Design review of a minibinder against CheW

The target was the chemotaxis protein CheW from Chloroflexales.

Target sequence: MSNTEATTSDIIVTFRIGRQYYALPLDAVSQVVRLPDLTDIAGATATLAGMLNLRGTFLPVIDGHALMGVTSGYALDSSILVIALDGAPALGLLADEVDAVEQIPATGISELINSAPFVSGIMRDSERSVILLDPRILHMSIADSR

Starting binder sequence: SDEEIMRELEELLRENTDFSFDKIKEFFEKNKDKLDEELGKRLVKKIQNHYFFIRKGEGLKDLYKFFKKVIKFVDELLAEKQ

Computed backbone of the complex, before any changes:
């Protein structure tokens, strides 16, 4: 069975943390929530923005700035990308801006040497580079850091 | 020209807030002779971003399924031209 046209890696959502653009597979993102529409983030730590109450389910939310070592100020309109694993919301990722939806370019994904375990690669087009994140490894990094 | 086709799509999208795969198919069929892989990707990207942002981050599972249908249809149209 050919899954190349319908695979999870075909379509990505891009977003910005600090000055760098990142991507997640679109089918790994179940919801995007803007911070002004969310009032219930509590329990922040050095690496977590807190816990998000999403219709009675509490999800850990990663602070994207802390994760990527960004020290600049926060964007006025931050967004949380709710990441689903195995069909269920598992964590959120706080980013400065959700940018676009696009298909992975024909040049594909290149390896990014000496990157964090949750980085699956890098994509480049004529205008910018985009770092692709592995949602499952990202989730594992939260659980192990306890 | 590619620019005229892009503007035609923009008009179609502004006039149609509902998911309408039939209208998307009609648009691509009308412009089939001028499609190539590069233009097809540009048009699909415009469609994807239109619906992604108008939905304000909700209904992403349905959007993903819709986008896969559009991509498959365009890929099939391009294959027919060969």
């Amino acid at each position: 069975m050919s899954n190349t046209e319908a695979t999870t890696s075909d379509i990505i959502v891009t977003f910005r943390i600090g000055r760098q653009y990142y991507a997640l597979p679109l089918d790994a993102v179940s919801q995007v929530v803007r911070l002004p529409d969310l009032t219930d983030i509590a329990g922040a730590t050095a690496t977590l923005a807190g816990m998000l109450n999403l219709r009675g389910t509490f999800l850990p939310v990663i602070d994207g700035h802390a994760l990527m070592g960004v020290t600049s100020g926060y964007a006025l309109d931050s967004s949380i990308l709710v990441i689903a694993l195995d069909g269920a919301p598992a964590l959120g990722l706080l980013a400065d801006e959700v940018d676009a939806v696009e298909q992975i370019p024909a040049t594909g994904i290149s390896e990014l040497i000496n990157s964090a375990p949750f980085v699956s690669g890098i994509m480049r087009d004529s205008e910018r580079s985009v770092i692709l994140l592995d949602p499952r490894i990202l989730h594992m990094s939260i659980a192990d850091s306890r | 020209s590619d620019e005229e086709i892009m503007r035609e799509l923009e008009e179609l999208l502004r006039e149609n807030t509902d998911f309408s795969f039939d209208k998307i198919k009609e648009f691509f069929e009308k412009n089939k002779d001028k499609l190539d892989e590069e233009l097809g990707k540009r048009l699909v990207k415009k469609i994807q971003n239109h619906y992604f942002f108008i939905r304000k981050g909700e209904g992403l599972k349905d959007l993903y399924k819709f986008f896969k249908k559009v991509i498959k249809f365009v890929d099939e149209l391009l294959a027919e031209k060969q």

All structures and binding outcomes here were predicted by computation, and none was measured in an experiment.

The first mutant combined F52L, G57Y and I71S. In the binder, F52 on helix 3 had rested against target V98 and V101, loop residue G57 had shared a backbone hydrogen bond with target V32, and I71 on helix 4 had touched target I11 and Q103. Predicted binding was far weaker, and the binder could not be placed reliably. Lost nonpolar packing or a crowded loop could each have been responsible.

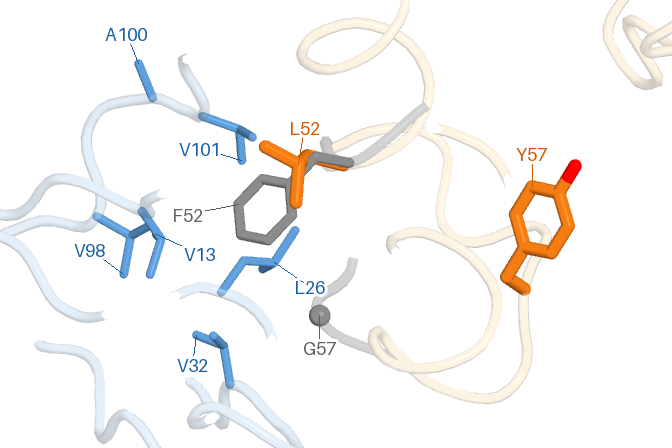
F52L and G57Y overlaid on the parent's pose near target V32, V98 and V101, with old side chains gray, new ones orange and target residues blue. Throughout, dashed lines are the polar contacts of just the one model drawn; the text follows the consensus of the predictions, so the two can differ.

Next came N49T on helix 3 and K56M in the following loop. N49 had contacted target A100 and hydrogen-bonded to the backbone of V101, while K56 had only grazed target V32. Predicted affinity was higher, and this became the parent sequence. T49 preserved both interactions, and M56 lay against target V32, taking over the backbone bond from binder G57. Methionine plausibly suited that valine better than lysine did, although neither swap was tested alone.

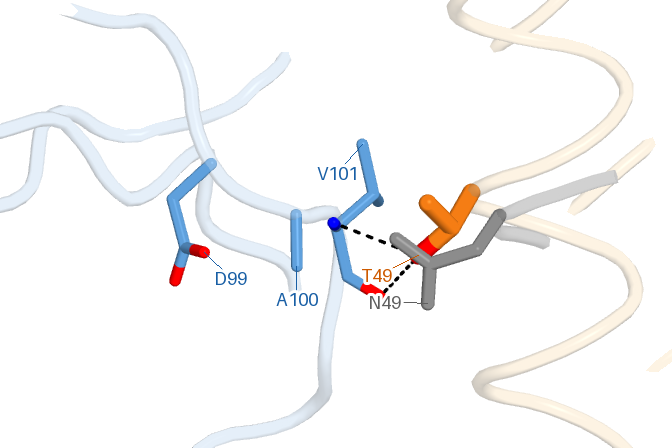
N49T beside target D99, A100 and V101.

Q48I, T49I and F67Y were then tried together. Q48 on helix 3 had touched target V101, T49 had held target A100 and the V101 backbone, and F67 on helix 4 had met target L26 and V101. The mutant was far inferior by the score, with no dependable binding mode. Isoleucine lacks threonine's hydrogen-bonding hydroxyl, which was one possible cause among several.

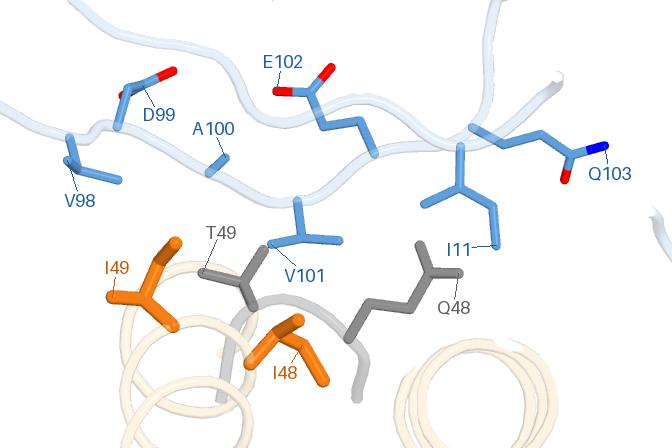
T49I and Q48I near target A100, V101 and E102.

Another mutant paired K45R with G59F. K45 on helix 3 had leaned on target E102, and G59 in the loop had brushed target S30. Predicted affinity fell sharply, and the complex could not be modelled with confidence. Since arginine kept the positive charge, replacing a flexible glycine with a bulky ring was a reasonable but unproven suspect.

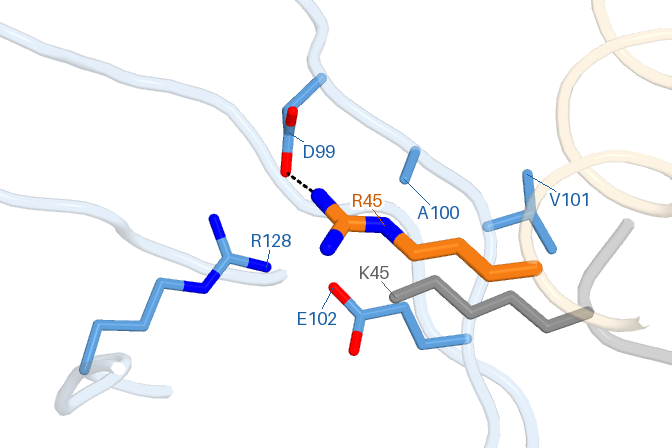
K45R among target D99, E102 and R128.

Q48M changed only the binder glutamine that lay against target V101. Predicted binding was stronger, and the swap was kept. M48 retained that contact and also reached target I11 and E102. A long, flexible, nonpolar side chain probably covered the patch formed by target I11 and V101 better than a polar amide could.

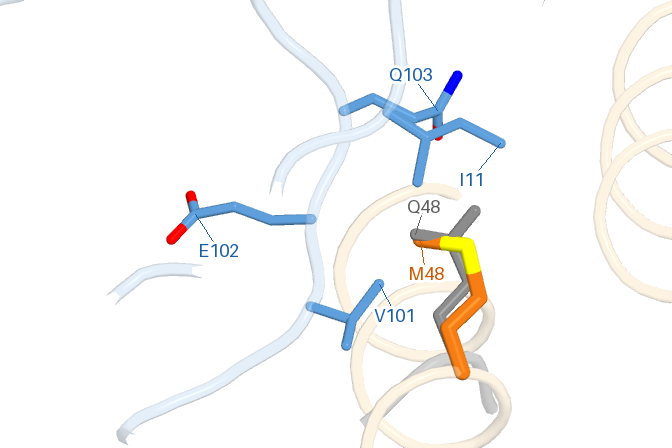
Q48M with target I11, V101 and E102.

T17P, K41R and F52V followed. T17, in a binder loop, had made no lasting contact, K41 on helix 3 had skimmed target Q103, and F52 had by then spread across target V13, L26, V32, V98 and V101. This mutant was superior by the score and became the parent sequence. R41 settled against target Q103, P17 stayed clear of the interface, and V52 touched only target V101. The backbone bond to target V32 returned from M56 to G57. With so much packing lost, the contacts did not readily explain the gain.

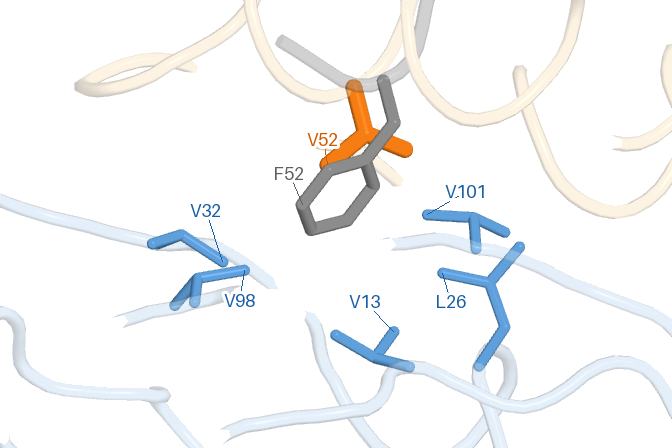
F52V amid target V13, L26, V32, V98 and V101.

The next swaps were V44S on helix 3 and Y64E on helix 4. V44 had scarcely reached target Q103, whereas Y64 had covered target I11, L26 and D27. Predicted affinity was about the same, so the parent sequence stood. S44 made no stable contact, and E64 still touched target L26 while sitting near the like charge of D27. Binder F67 regained contact with target V101, perhaps offsetting any cost.

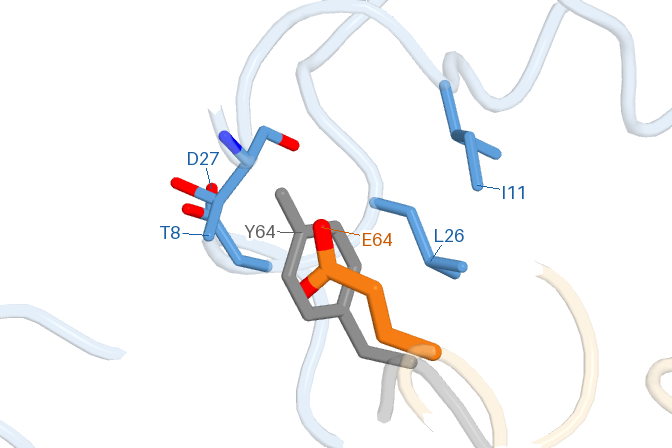
Y64E near target I11, L26 and D27.

Y64N alone replaced the same tyrosine over target I11, L26 and D27. Predicted binding was essentially unchanged, and the swap was not adopted. N64 contacted only target L26, suggesting that the ring's wider reach contributed little.

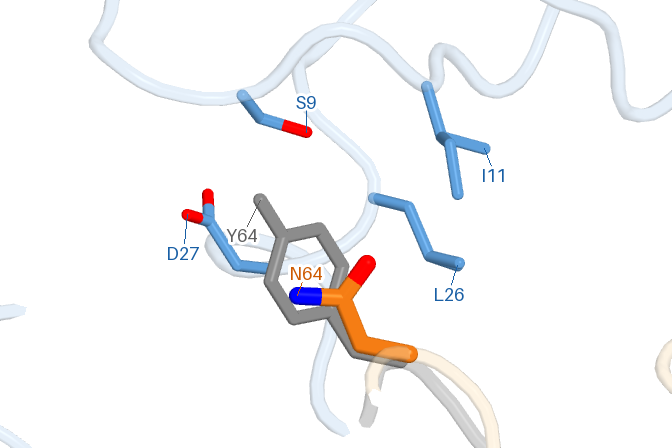
Y64N alongside target S9, I11, L26 and D27.

F67P altered the helix 4 phenylalanine that rested on target L26. Predicted affinity was much lower. P67 made only glancing contact with target I11 and L26, and losses elsewhere included the backbone bond between binder L60 and target S30. Proline likely both removed useful packing and distorted the helix.

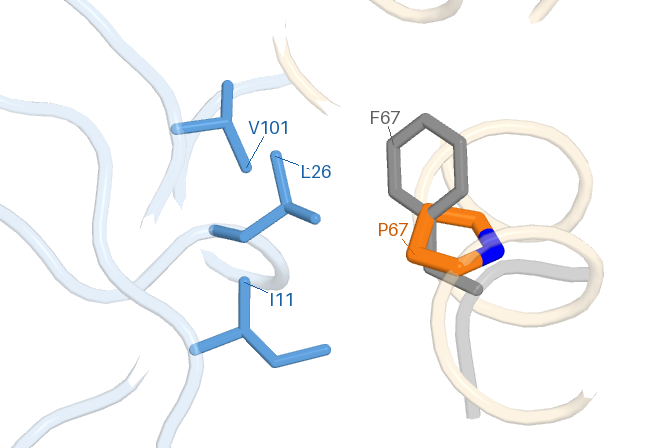
F67P with target I11, L26 and V101.

G59W, L60F and F67R came as a set. G59 had lightly touched target S30 and Q31, L60 on helix 4 had packed against both and bonded to the S30 backbone, and F67 had covered target L26. The result was far weaker predicted binding, without a trustworthy arrangement of the chains. Large rings may have obstructed the backbone pairing, or arginine may have been a poor partner for the target's leucine.

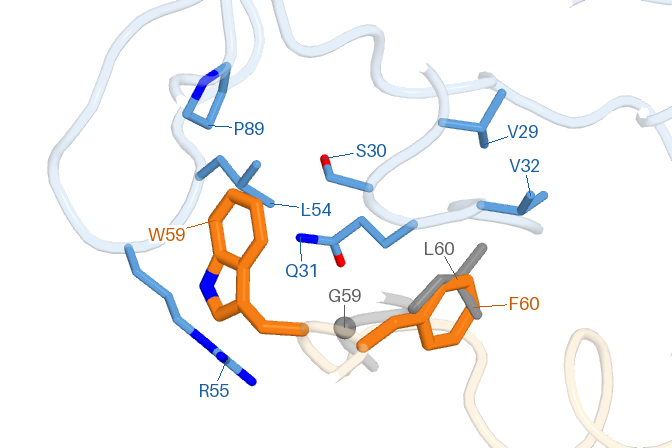
L60F and G59W near target V29, S30, Q31 and V32.

F53K was combined with G59D. F53 on helix 3 had lain against target V98, and G59 had sat at the fringe of target S30 and Q31. Predicted binding strengthened, and both swaps entered the parent sequence. K53 hydrogen-bonded to the backbone of target V98 and D99, while D59 remained peripheral. Lysine's amine suits exposed carbonyls and may have helped, but its effect was not separated from that of the aspartate.

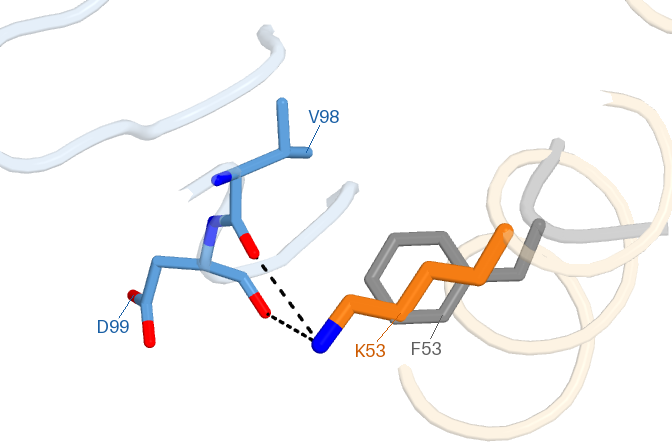
F53K beside target V98 and D99.

The following mutant carried M48L and Y64K. M48 had spanned target I11, V101 and E102, and Y64 had contacted target I11, L26 and D27. It was roughly level by the score and was set aside. L48 reached only target V101, while K64 touched target L26 and hydrogen-bonded to the backbone of L26, D27 and V29. The new bonds may have compensated for the reduced packing.

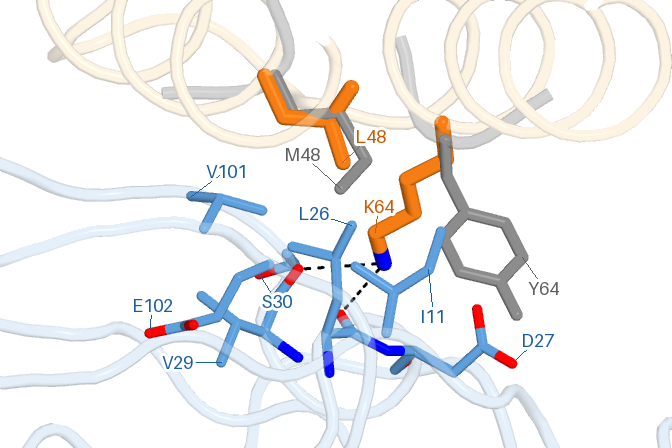
Y64K and M48L with target I11, L26, D27, V29 and V101.

D59L and L60N changed neighbours at the start of helix 4. D59 had hardly engaged target S30 and Q31, whereas L60 had pressed on both and bonded to the S30 backbone. Predicted affinity was lower. L59 took over those interactions and added target V29, but N60 lost stable contact, and binder R41 lost a hydrogen bond to the backbone of target I104. Moving the leucine by one position apparently made for a poorer overall fit.

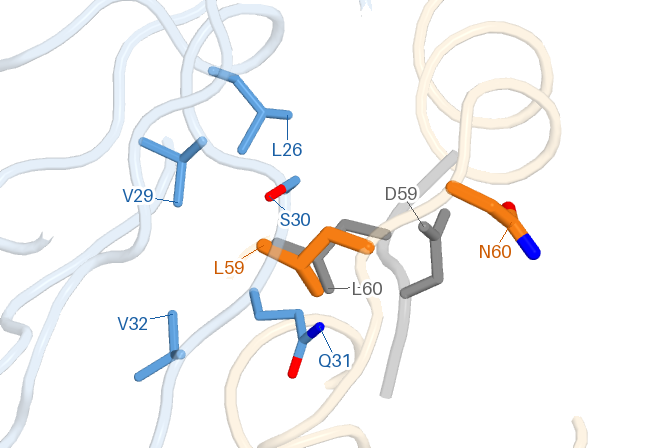
D59L and L60N along target V29, S30 and Q31.

M48D replaced the binder methionine lying across target I11, V101 and E102. This mutant proved far inferior by the score. D48 touched target A100 and V101, and the binder shifted, with K45 leaving target E102 for a salt bridge to D99 and T49 bonding to that aspartate's backbone. A short, charged side chain probably could not hold the nonpolar patch.

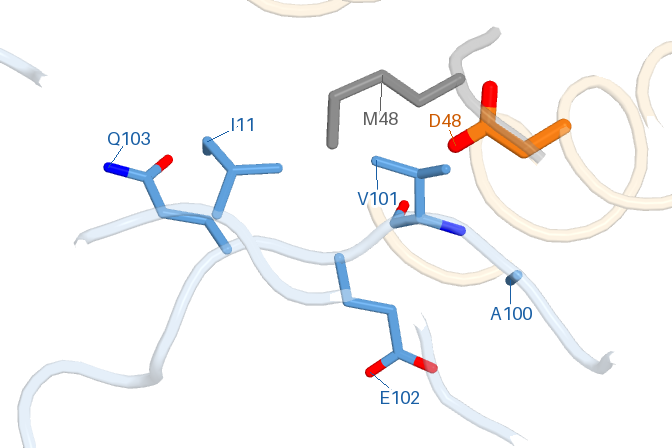
M48D near target I11, A100, V101 and E102.

L12V, R41N and K53F were tested together. L12 on helix 1 had made no persistent contact, R41 had bonded to the backbone of target I104, and K53 to that of target V98 and D99. Predicted affinity hardly moved, and the parent sequence was retained. V12 stayed off the interface, N41 grazed target Q103, and F53 rested on target V98. Those hydrogen bonds therefore seemed dispensable, which weakened the case that K53 alone had produced the earlier gain.

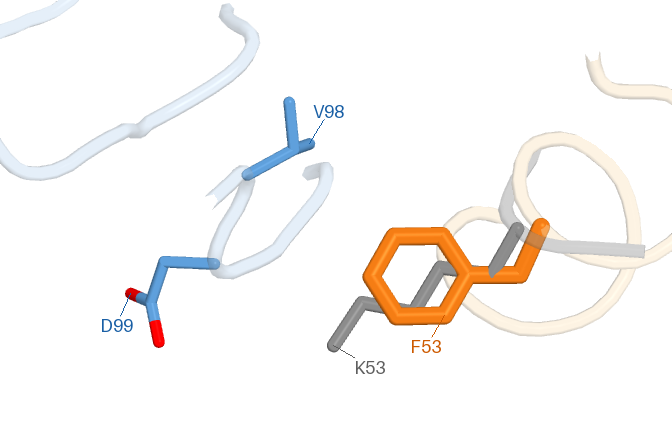
K53F next to target V98 and D99.

M48I was paired with G57T. M48 had covered target I11, V101 and E102, and G57 had supplied the backbone bond to target V32. Predicted binding was much weaker, and no convincing complex emerged. Both new side chains branch close to the backbone, which could have disturbed either the helix packing or the loop's shape.

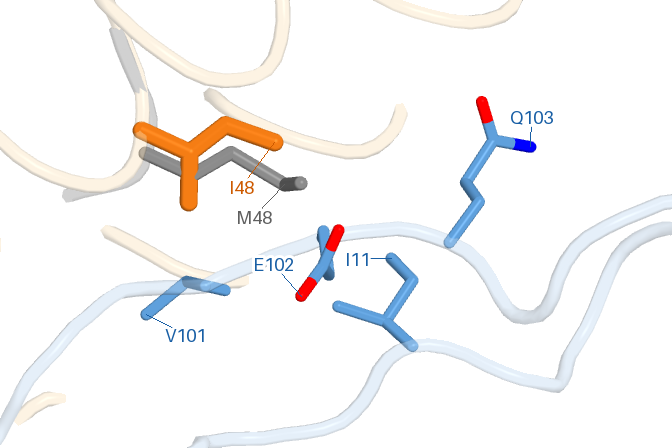
M48I among target I11, V101, E102 and Q103.

R41K, V52D and K53H all lay on helix 3. R41 had bonded to the target backbone at I104 and K53 at V98 and D99, while V52 had touched target V101. Predicted affinity dropped steeply, leaving the binder's position uncertain. Because positions 41 and 53 had tolerated other swaps, an acid against the target's valine was the likeliest cause, though it was not isolated.

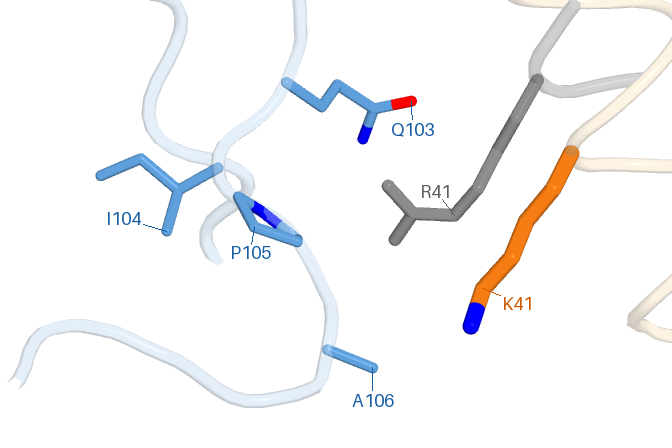
R41K near target Q103, I104 and P105.

On helix 4, L60I and F67W replaced the leucine against target S30 and Q31 and the phenylalanine against target L26. The mutant was inferior by the score. I60 kept its packing and backbone bond with target S30 but lost Q31, W67 still met target L26, and binder K61 gained contacts with target S30 and G87. Both positions stayed hydrophobic, so shape presumably mattered at one or both.

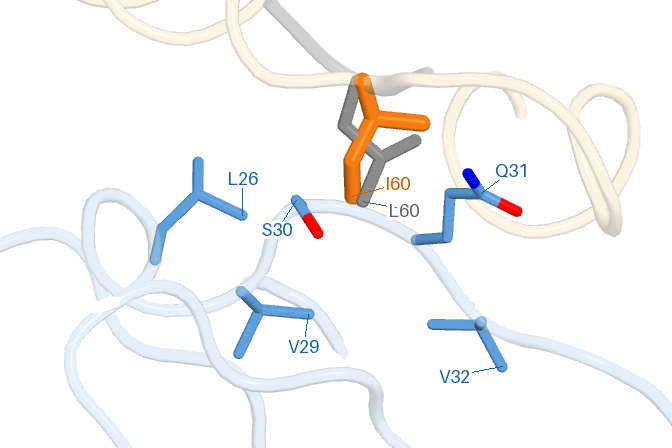
L60I beside target V29, S30 and Q31.

E58R and D59Q exchanged acidic binder loop residues that had only brushed target S30 and Q31. Predicted binding stayed about the same, and neither swap was kept. The new side chains were equally peripheral, suggesting that the loop did not depend on negative charge.

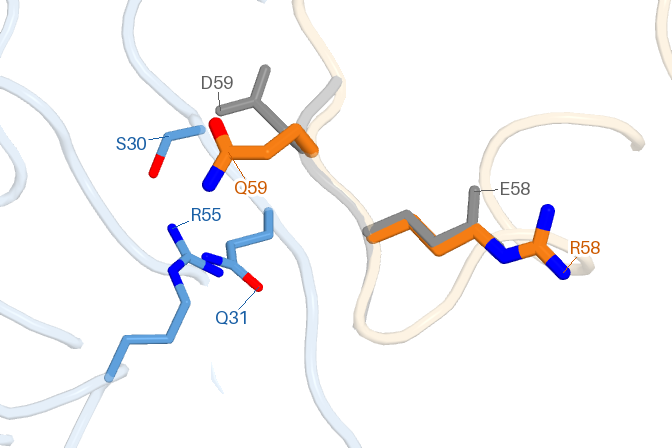
D59Q and E58R near target S30, Q31 and R55.

The best design carried T17P, K41R, Q48M, N49T, F52V, F53K, K56M and G59D. Its predicted binding was far stronger than that of the starting sequence, and its interface was modelled with confidence.

Final binder sequence: SDEEIMRELEELLRENPDFSFDKIKEFFEKNKDKLDEELGRRLVKKIMTHYVKIRMGEDLKDLYKFFKKVIKFVDELLAEKQ

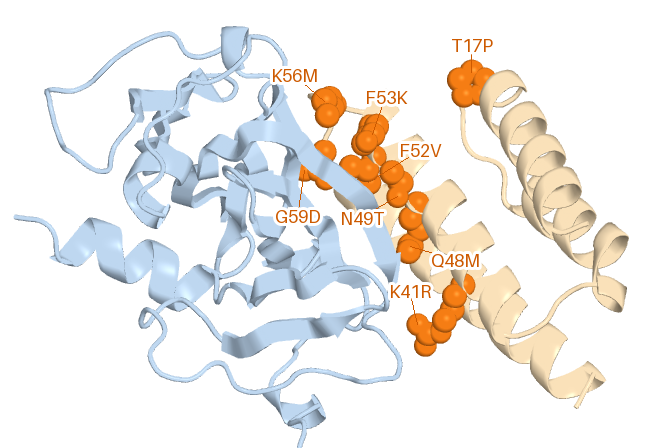
The whole final complex, with the target pale blue, the binder pale orange and side chains that differ from the start as orange spheres.

Overall, the predictions favored nonpolar cover over target I11, L26 and V101, together with hydrogen bonds to the backbone of the target's strands. The clearest preference was for a long, nonpolar side chain at binder position 48, where methionine helped on its own and aspartate was very costly. Around it, the favored helix 3 placed K45 in a salt bridge with target E102, hydrogen-bonding T49 at the target V101 backbone and nonpolar V52 against that same valine. M56 and a flexible G57 met target V32, L60 met target S30 and Q31, F67 covered target L26, and I71 covered target I11. Support for most of these came from combined swaps and was less certain.

Binder positions 41, 44, 53, 58 and 64 accepted quite different side chains with little change in predicted affinity, and position 59 accepted aspartate or glutamine. The predictions argued against an acid at 48 and proline at 67. More tentatively, they disfavored an acid at 52, isoleucine at 48, bulky hydrophobic residues at 59, and replacement of G57, L60 or F67.